The binder covers a patch of the target, a peptidyl-prolyl cis-trans isomerase from Euteleosteomorpha, where loops surround a few strand residues and a short stretch of helix. This surface mixes lysines and arginines with acidic, polar and hydrophobic side chains. The binder, a 67-residue miniprotein, meets it with two helices and the loop between them.

Target sequence: MLIHNKRNPMGEKEGHRRAGQELKTTCIENKLLTVVSCAVTPSLLRCNSELKVENVATTTNMGDEENLPSGWEKRMSRSSGKVYYFNHITNASQWERPVGDGRGEPEKVRCSHLLVKHNQSRRPSSWREQNITRSKDEALDLIQKYIEQIKSGEEKFESLASQFSDCSSAKNGGDLGVFGRGQMQKPFEDASFALKVGDMSGPVFTDSGVHIILRTG

Starting binder: NILIRIIILILMRILDERRERRKREMRREREDYRNQGGDTEDYYMEPDDESPEDIRIMQIIMALRAQ

In silico complex, binder last:
């Protein structure tokens, strides 16, 4: 697990800025990350030049993007200038180029999830809380915090799901068992089938709330 | 303490069996709806499709674990 590469600059830096913070020198820490990137750099600089040649637009005429697995696209971090990869089906992000396994879509998957409900959920009630009052934005903030904790290794998915999921699957670390297509709500289904075994989604929205999905089989 | 652990496991199995039954029922209902020519895009089971009784059983499990 690569903590440096797992953090997605999807605007989390921008959204976490607080008024009055003095950490403008955080720029120095970003320069350290840049220096590490440069130390690995000779090929990245050449790659970076090629990526810039064509486009102010995000038009990516590079063969690399044409060969990405389903749902994946190459993006550029606005704060660090590094390339990363984003999947618009699972909302997952990573620094490493995703690889397909060369196999077709599985007939069934096994997934676990962590669900945070909000006041617009279809049923804003759970084993944890009879009347859920948090907003949709607050639920997303919680989900993003849990994702960061899992990616950093600070917490395990199953531990967070057992404590904080608004689904009774919390009793088993969020395990939902095996399911095929045609069973779950479409956003959940699509994200589940787009994950490789061992991979985790970003925030996935359904009528139930906001999920993190972990494919376990 | 062993008895409490056994009760927890039984309750967990009951919840799992109830969930699997709901999955089978929903799949059958969706298939019937499709066979009648219905649009099934909104006819899906939520991962947290739980009855009030399921929630109550879950609360008992968690209360027993806290002992």
């Amino acid at each position: 697990m690569l903590i440096h590469n797992k953090r997605n600059p999807m605007g989390e830096k921008e959204g976490h800025r607080r008024a009055g913070q003095e950490l403008k020198t955080t720029c120095i820490e970003n320069k350290l990350l840049t220096v590490v990137s440069c130390a690995v750099t000779p090929s990245l600089l050449r790659c970076n030049s090629e990526l810039k040649v064509e486009n102010v637009a995000t038009t990516t005429n590079m063969g690399d993007e044409e060969n990405l697995p389903s749902g994946w696209e190459k993006r550029m971090s606005r704060s660090s200038g590094k390339v990363y990869y984003f999947n618009h089906i699972t909302n997952a992000s990573q620094w490493e180029r995703p690889v397909g396994d060369g196999r077709g879509e599985p007939e069934k998957v096994r997934c676990s999830h962590l669900l945070v409900k909000h006041n617009q959920s279809r049923r804003p009630s759970s084993w944890r809380e009879q009347n859920i009052t948090r907003s949709k934005d607050e639920a997303l903030d919680l989900i993003q915090k849990y994702i960061e904790q899992i990616k950093s290794g600070e917490e395990k998915f199953e531990s967070l799901a057992s404590q904080f999921s608004d689904c009774s699957s919390a009793k088993n670390g969020g395990d939902l068992g095996v399911f095929g297509r045609g069973q779950m709500q479409k956003p959940f289904e699509d994200a589940s089938f787009a994950l490789k075994v061992g991979d985790m989604s970003g925030p996935v929205f359904t009528d139930s709330g906001v999920h993190i999905i972990l494919r376990t089989g | 303490n062993i008895l409490i652990r056994i009760i927890i496991l039984i309750l967990m199995r009951i919840l799992d069996e109830r969930r699997e039954r709901r999955k089978r029922e929903m799949r059958r209902e969706r298939e019937d709806y499709r066979n009648q020519g219905g649009d099934t895009e909104d006819y899906y089971m939520e991962p947290d499709d739980e009855s009030p009784e399921d929630i109550r059983i879950m609360q008992i499990i968690m209360a027993l674990r806290a002992q």

All structures and outcomes here are computed rather than measured, with each effect judged by comparing predicted interfaces. Every swap is made in the binder, starting from the best design so far, called the incumbent.

## Design 1: position 46

Will the target be bound less tightly after Glu46→Arg? No, it is predicted to be bound more tightly. In the binder's loop, Glu46 hydrogen-bonds to target Thr206 and Ser208 but puts a negative charge beside target Asp207. Arginine gives up those bonds for a salt bridge with Asp207 and still touches target Arg122 and Gln185. Turning repulsion into attraction probably helps, despite the positive Arg122 nearby. Arg46 is carried forward.

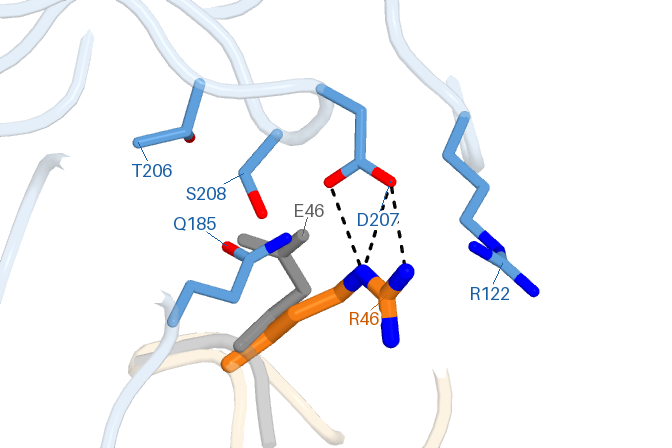
Glu46→Arg, with the old side chain gray, the new one orange, and target Arg122, Gln185, Thr206, Asp207 and Ser208 blue. These views use one predicted model apiece and draw its polar contacts as dashes; a bond that most other predictions lack is treated as absent in the text.

## Design 2: position 65

Should Arg65→Asp be avoided? Yes, predicted binding drops sharply. Arg65, near the end of the binder's second helix, hydrogen-bonds to the backbone of target Lys171. Aspartate is much shorter and cannot donate such a bond, which may explain the loss, but this design cannot be placed reliably on the target, so its contacts are unknown. Arg65 stays.

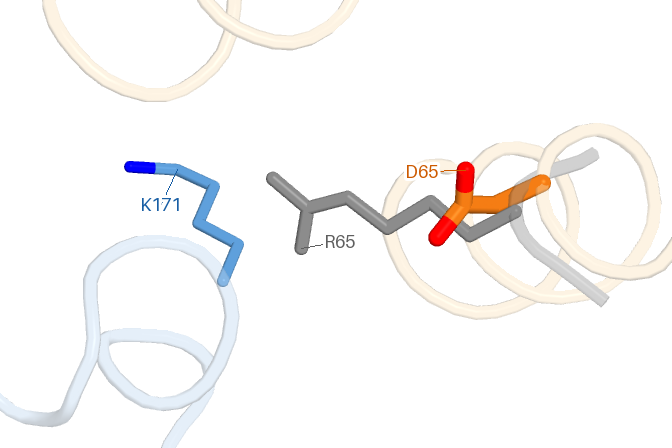
Arg65→Asp beside target Lys171.

## Design 3: position 12

Is the Met12→Gln design worse at binding than the incumbent? Yes, it is predicted to be far worse. Met12, in the binder's first helix, rests against target Lys171 and Asn172, whereas glutamine only grazes them. Binder Met45 also loses contact with target Met184. A polar amide is probably a poor substitute for methionine against the hydrocarbon stem of a lysine. Met12 is retained.

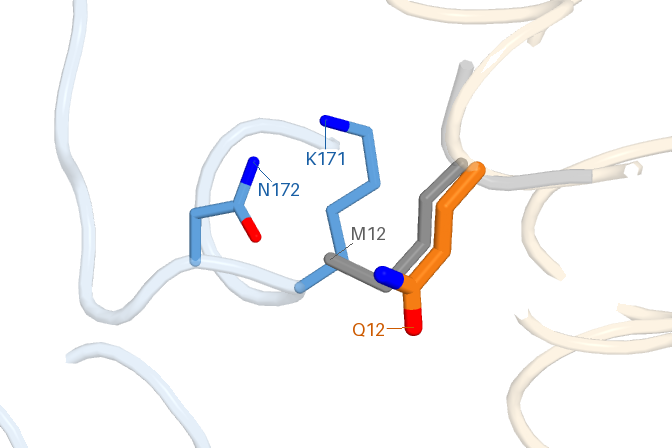
Met12→Gln with target Lys171 and Asn172.

## Design 4: position 46

Imagine a binder that differs from the incumbent only by Arg46→Lys. How would its affinity compare? The computed affinity is much lower. Lysine keeps the salt bridge with target Asp207 and the contacts with target Arg122 and Gln185, but no longer nestles against Asp207. Binder Asp48 leaves target Cys167, although it and binder Asp49 gain salt bridges with Arg122. Positive charge alone seems insufficient, and arginine's longer reach and broad, flat tip may matter. Arg46 stays.

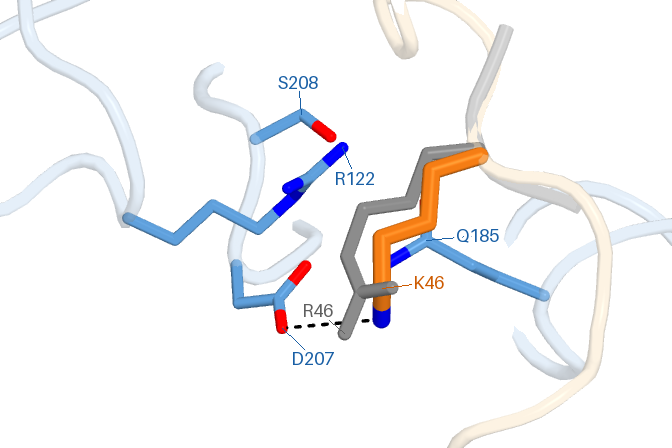
Arg46→Lys among target Arg122, Gln185, Asp207 and Ser208.

## Design 5: position 45

Will Met45→Phe loosen the binder's hold on the target? No, the modelled hold is tighter. Both residues lean on target Met184 and form a backbone-to-backbone hydrogen bond with target Gln183, though phenylalanine loses a similar bond to target Gln185. Further along the binder's loop, Pro47 exchanges target Phe188 for Met184, and Asp49 gains a salt bridge with target Arg122. The rigid ring may seat the loop better around Met184, but no single contact clearly accounts for the gain. Phe45 joins the incumbent.

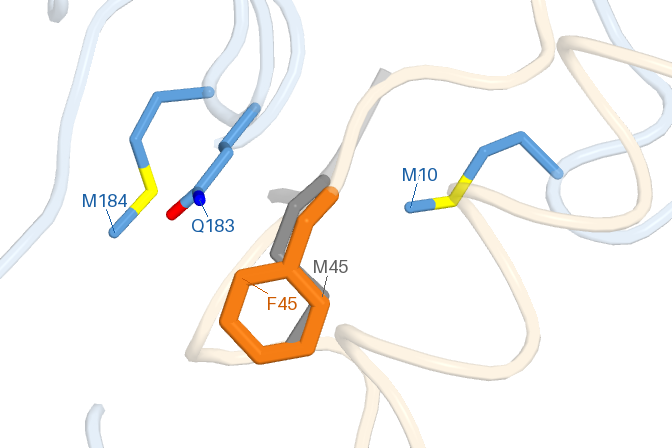
Met45→Phe near target Gln183 and Met184, with the old binder laid onto the new pose.

## Design 6: position 46

Is Arg46→Gln a swap to avoid? Yes, binding is expected to fall steeply. Glutamine hydrogen-bonds to target Arg122 and Ser208 and removes the positive charge next to Arg122, but it forfeits the salt bridge with target Asp207. Taken with the lysine result, this suggests that the site rewards arginine's charge and shape together. The incumbent is unchanged.

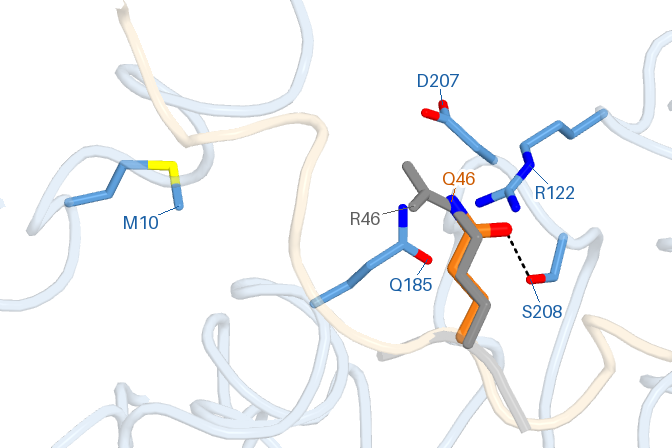
Arg46→Gln with target Arg122, Gln185, Asp207 and Ser208.

## Design 7: positions 44 and 65

Does a design with Tyr44→Phe and Arg65→Tyr bind worse than the incumbent? Yes, far worse in the prediction. In the binder's loop, Tyr44 lies along the target from Gly182 to Gln185, and phenylalanine keeps those contacts except for Gln183. Tyrosine at binder position 65 loses the hydrogen bond to the backbone of target Lys171 and finds no lasting partner. That loss echoes Arg65→Asp, but the missing hydroxyl at position 44 could also contribute. Neither swap is kept.

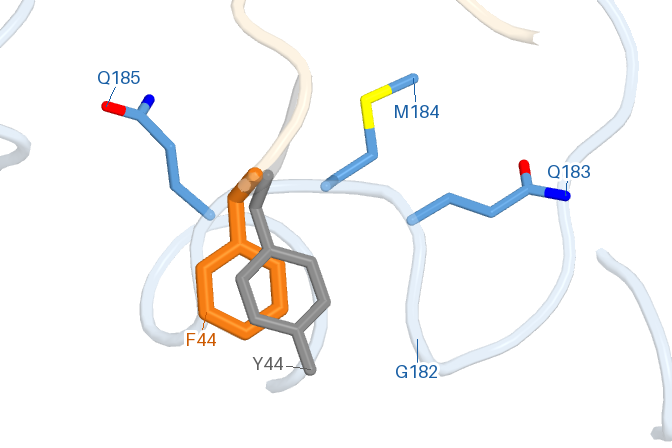
Tyr44→Phe along target Gly182, Gln183, Met184 and Gln185, with the old binder laid onto the new pose.

## Design 8: positions 44 and 47

Suppose the incumbent receives Tyr44→His and Pro47→Trp. How would its affinity compare? It is predicted to be much lower. Histidine gains a hydrogen bond to the backbone of target Met184 but lets go of target Gly182 and Gln183. Tryptophan keeps proline's contacts with target Leu176 and Met184 while losing target His113, and binder Asp48 parts from target Cys167. Replacing a compact, rigid proline with a bulky residue may distort the loop, although the effects of the two swaps cannot be separated. Both are dropped.

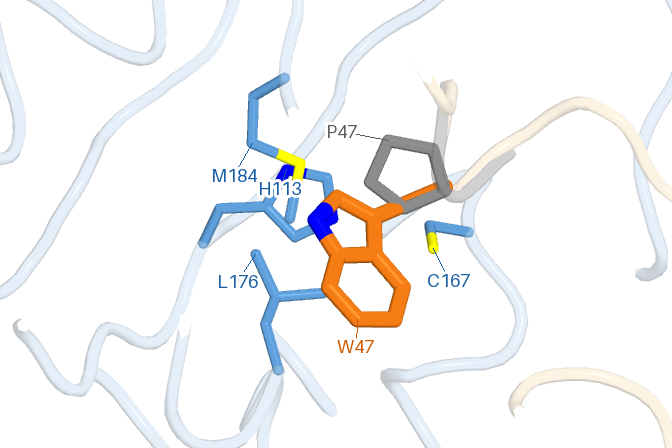
Pro47→Trp among target His113, Cys167, Leu176 and Met184.

## Design 9: position 48

Will the target be held less tightly after Asp48→Ile? Yes, much less tightly, according to the prediction. Binder Asp48 reaches from the loop to form a salt bridge with target Lys117 and a hydrogen bond with target Ser208, while touching target Leu115 and Cys167. Isoleucine retains only Cys167, and the binder shifts on the target. This spot appears to need a small charged group whose polar bonds a branched hydrocarbon cannot replace. Asp48 remains.

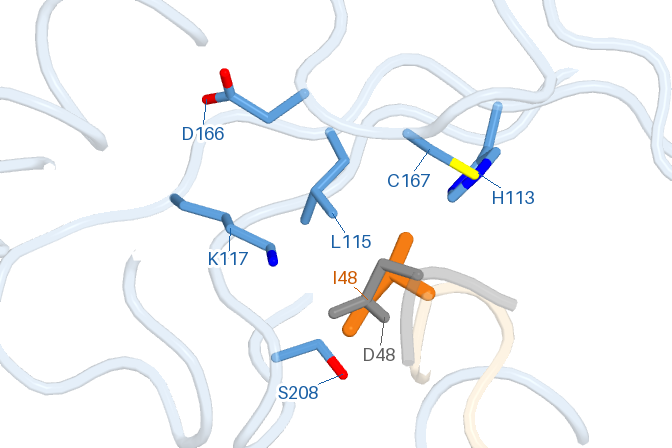
Asp48→Ile with target Leu115, Lys117, Cys167 and Ser208.

## Design 10: positions 27 and 62

Should the pairing of Arg27→Leu and Met62→Val be avoided? No, it boosts predicted binding. In the binder's first helix, Arg27 only brushes target Gln183, while leucine settles against it. In the second helix, valine preserves methionine's contact with target Trp127. The closer fit of leucine is the visible difference and may help, but neither swap is tested alone, so the credit belongs to the pair. Both are carried forward.

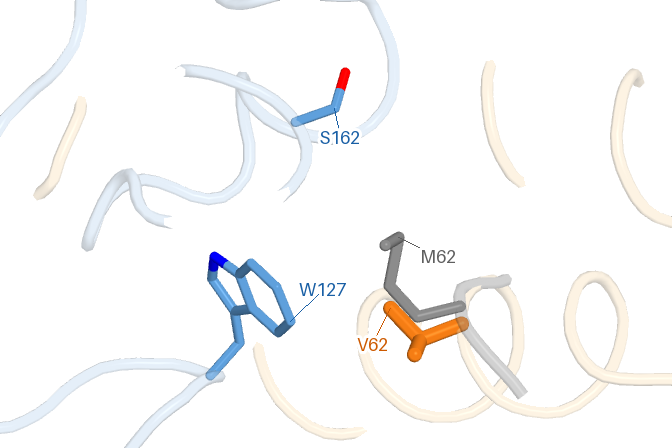
Met62→Val with target Trp127 and Ser162.

## Design 11: positions 12 and 41

Is the design with Met12→Leu and Glu41→Gly a weaker binder than the incumbent? Yes, it is modelled as far weaker. Leucine still touches target Lys171 but misses target Asn172, which methionine reaches. Binder position 41, in the loop, has no stable contact with the target before or after. Methionine's length may matter as well as its nonpolar character, or glycine may make the loop too flexible. Neither swap is adopted.

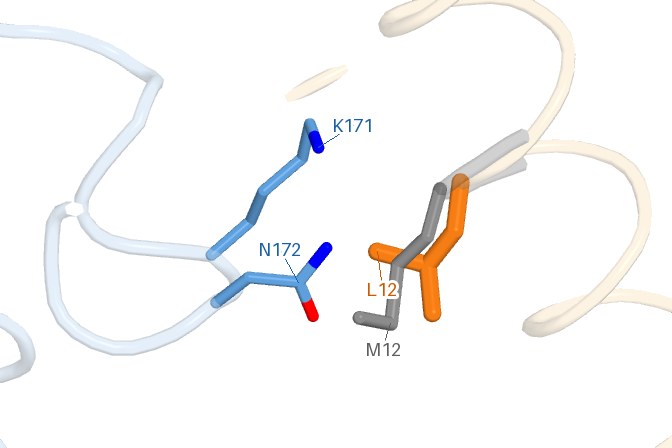
Met12→Leu beside target Lys171 and Asn172.

## Design 12: positions 23 and 46

Picture the incumbent with Lys23→Thr and Arg46→Val. What happens to its affinity? The computed affinity falls a long way. In the binder's first helix, Lys23 hydrogen-bonds to the backbone of target Val178, whereas the shorter threonine touches target Gln183 instead. Valine keeps contact with target Arg122 but loses target Gln185 and the salt bridge to target Asp207, and the binder changes position. Other replacements of Arg46 make valine a likely cause, though threonine may share the blame. The incumbent stands.

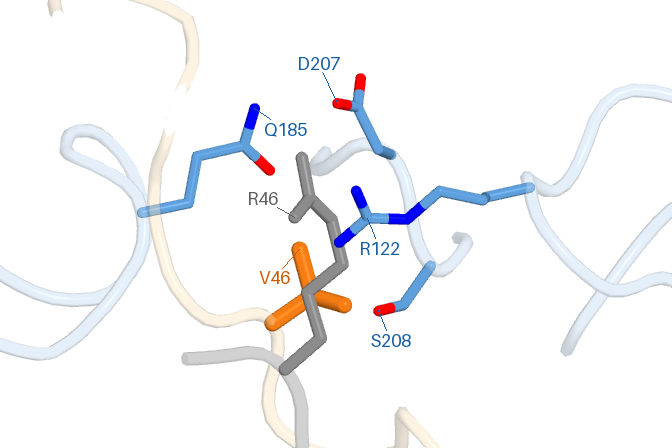
Arg46→Val among target Arg122, Gln185, Asp207 and Ser208.

## Design 13: position 42

Will the target be bound less tightly after Asp42→Asn? No, it is predicted to be bound about as tightly. Neither side chain at this binder loop position engages the target consistently, which probably explains why removing the charge matters little. Asp42 is left in place.

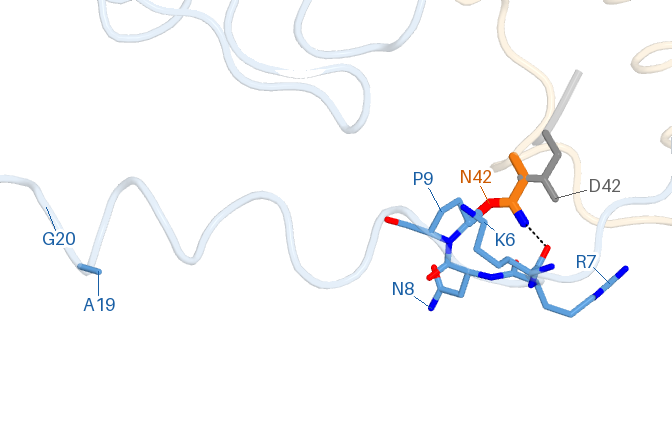
Asp42→Asn with target Lys6, Arg7, Asn8 and Pro9.

## Design 14: position 59

Should Gln59→Val be avoided? Not necessarily, since its predicted effect is roughly neutral. Gln59, in the binder's second helix, lies against target Trp127 and hydrogen-bonds to its backbone. Valine loses the bond and makes only glancing contact. The contacts do not explain why this costs so little. The incumbent keeps Gln59.

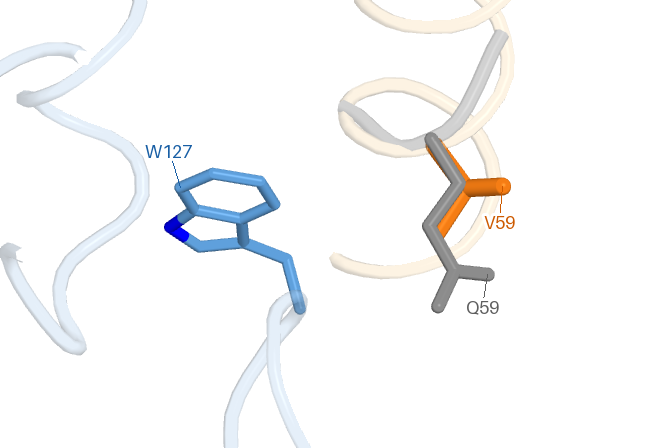
Gln59→Val next to target Trp127.

## Design 15: position 50

Is the Glu50→Arg design worse at binding than the incumbent? Yes, it is computed to be much worse. In the binder's loop, Glu50 sits against target Ser168 and hydrogen-bonds to its side chain and backbone, while its own backbone bonds to target Arg123. Arginine's side chain cannot accept hydrogen bonds as glutamate's does, and it may be repelled by Arg123. This remains an inference, because the new design's placement on the target is uncertain. Glu50 stays.

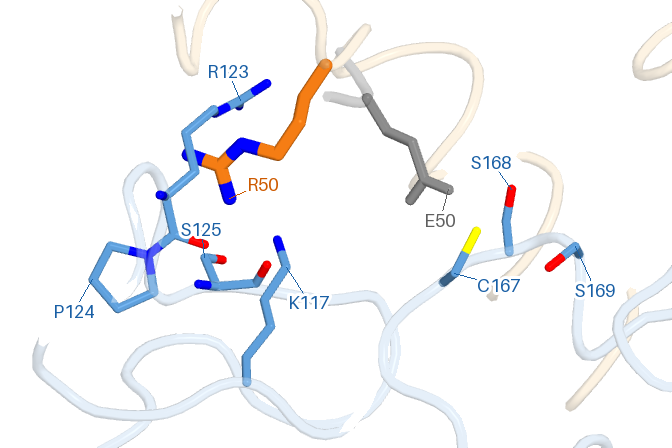
Glu50→Arg near target Lys117, Arg123 and Ser168, with the variant laid onto the earlier design's pose.

## Design 16: position 41

Imagine changing the incumbent only by Glu41→Gln. How would its affinity compare? The expected affinity is roughly unchanged. Neither residue has a steady partner on the target, so the charge here seems dispensable. Elsewhere in the binder's loop, Asp49 comes to rest against target Arg123 as Glu50 loses its backbone bond to that residue. The swap is not carried forward.

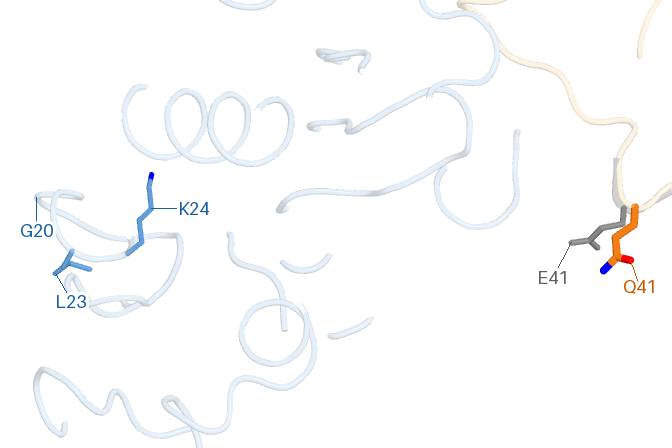
Glu41→Gln with target Gly20, Leu23 and Lys24.

## What the target wants

The best design overall is Design 10, which carries Arg27→Leu, Met45→Phe, Glu46→Arg and Met62→Val. It is predicted to bind far better than the starting binder, and its interface is modelled with confidence.

Its sequence: NILIRIIILILMRILDERRERRKREMLREREDYRNQGGDTEDYYFRPDDESPEDIRIMQIIVALRAQ

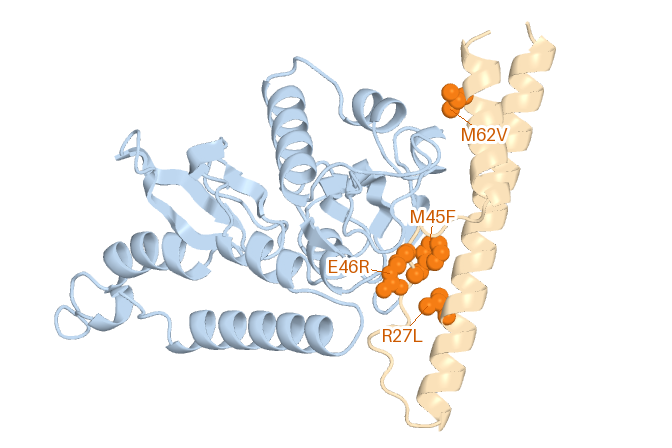
The whole final complex, with the target pale blue, the binder pale orange and the side chains that differ from the start as orange spheres.

The predictions favor a closely fitted binder loop from position 44 to 50. They prefer phenylalanine to methionine at 45, against target Met184, and arginine at 46, paired with target Asp207. They also favor acidic side chains further on: aspartate at 48 for target Lys117 and Ser208, and glutamate at 50 for target Ser168. Binder Asp49 pairs with target Arg122 and Arg123 but is never varied. Binder Tyr44 and Pro47 look worth keeping, although the evidence comes only from paired swaps.

On the binder's helices, the predictions favor a long, nonpolar methionine at 12, across target Lys171 and Asn172, and an arginine at 65 that reaches the backbone of Lys171. Leucine at 27 and valine at 62 are favored together, against target Gln183 and Trp127 respectively. Amides at binder positions 41 and 42 and valine at 59 are tolerated.

The swaps to avoid, on these predictions, are those that reverse the charge at binder position 50 or 65, put a hydrophobic isoleucine at 48 or a polar glutamine at 12, or replace Arg46, even with lysine.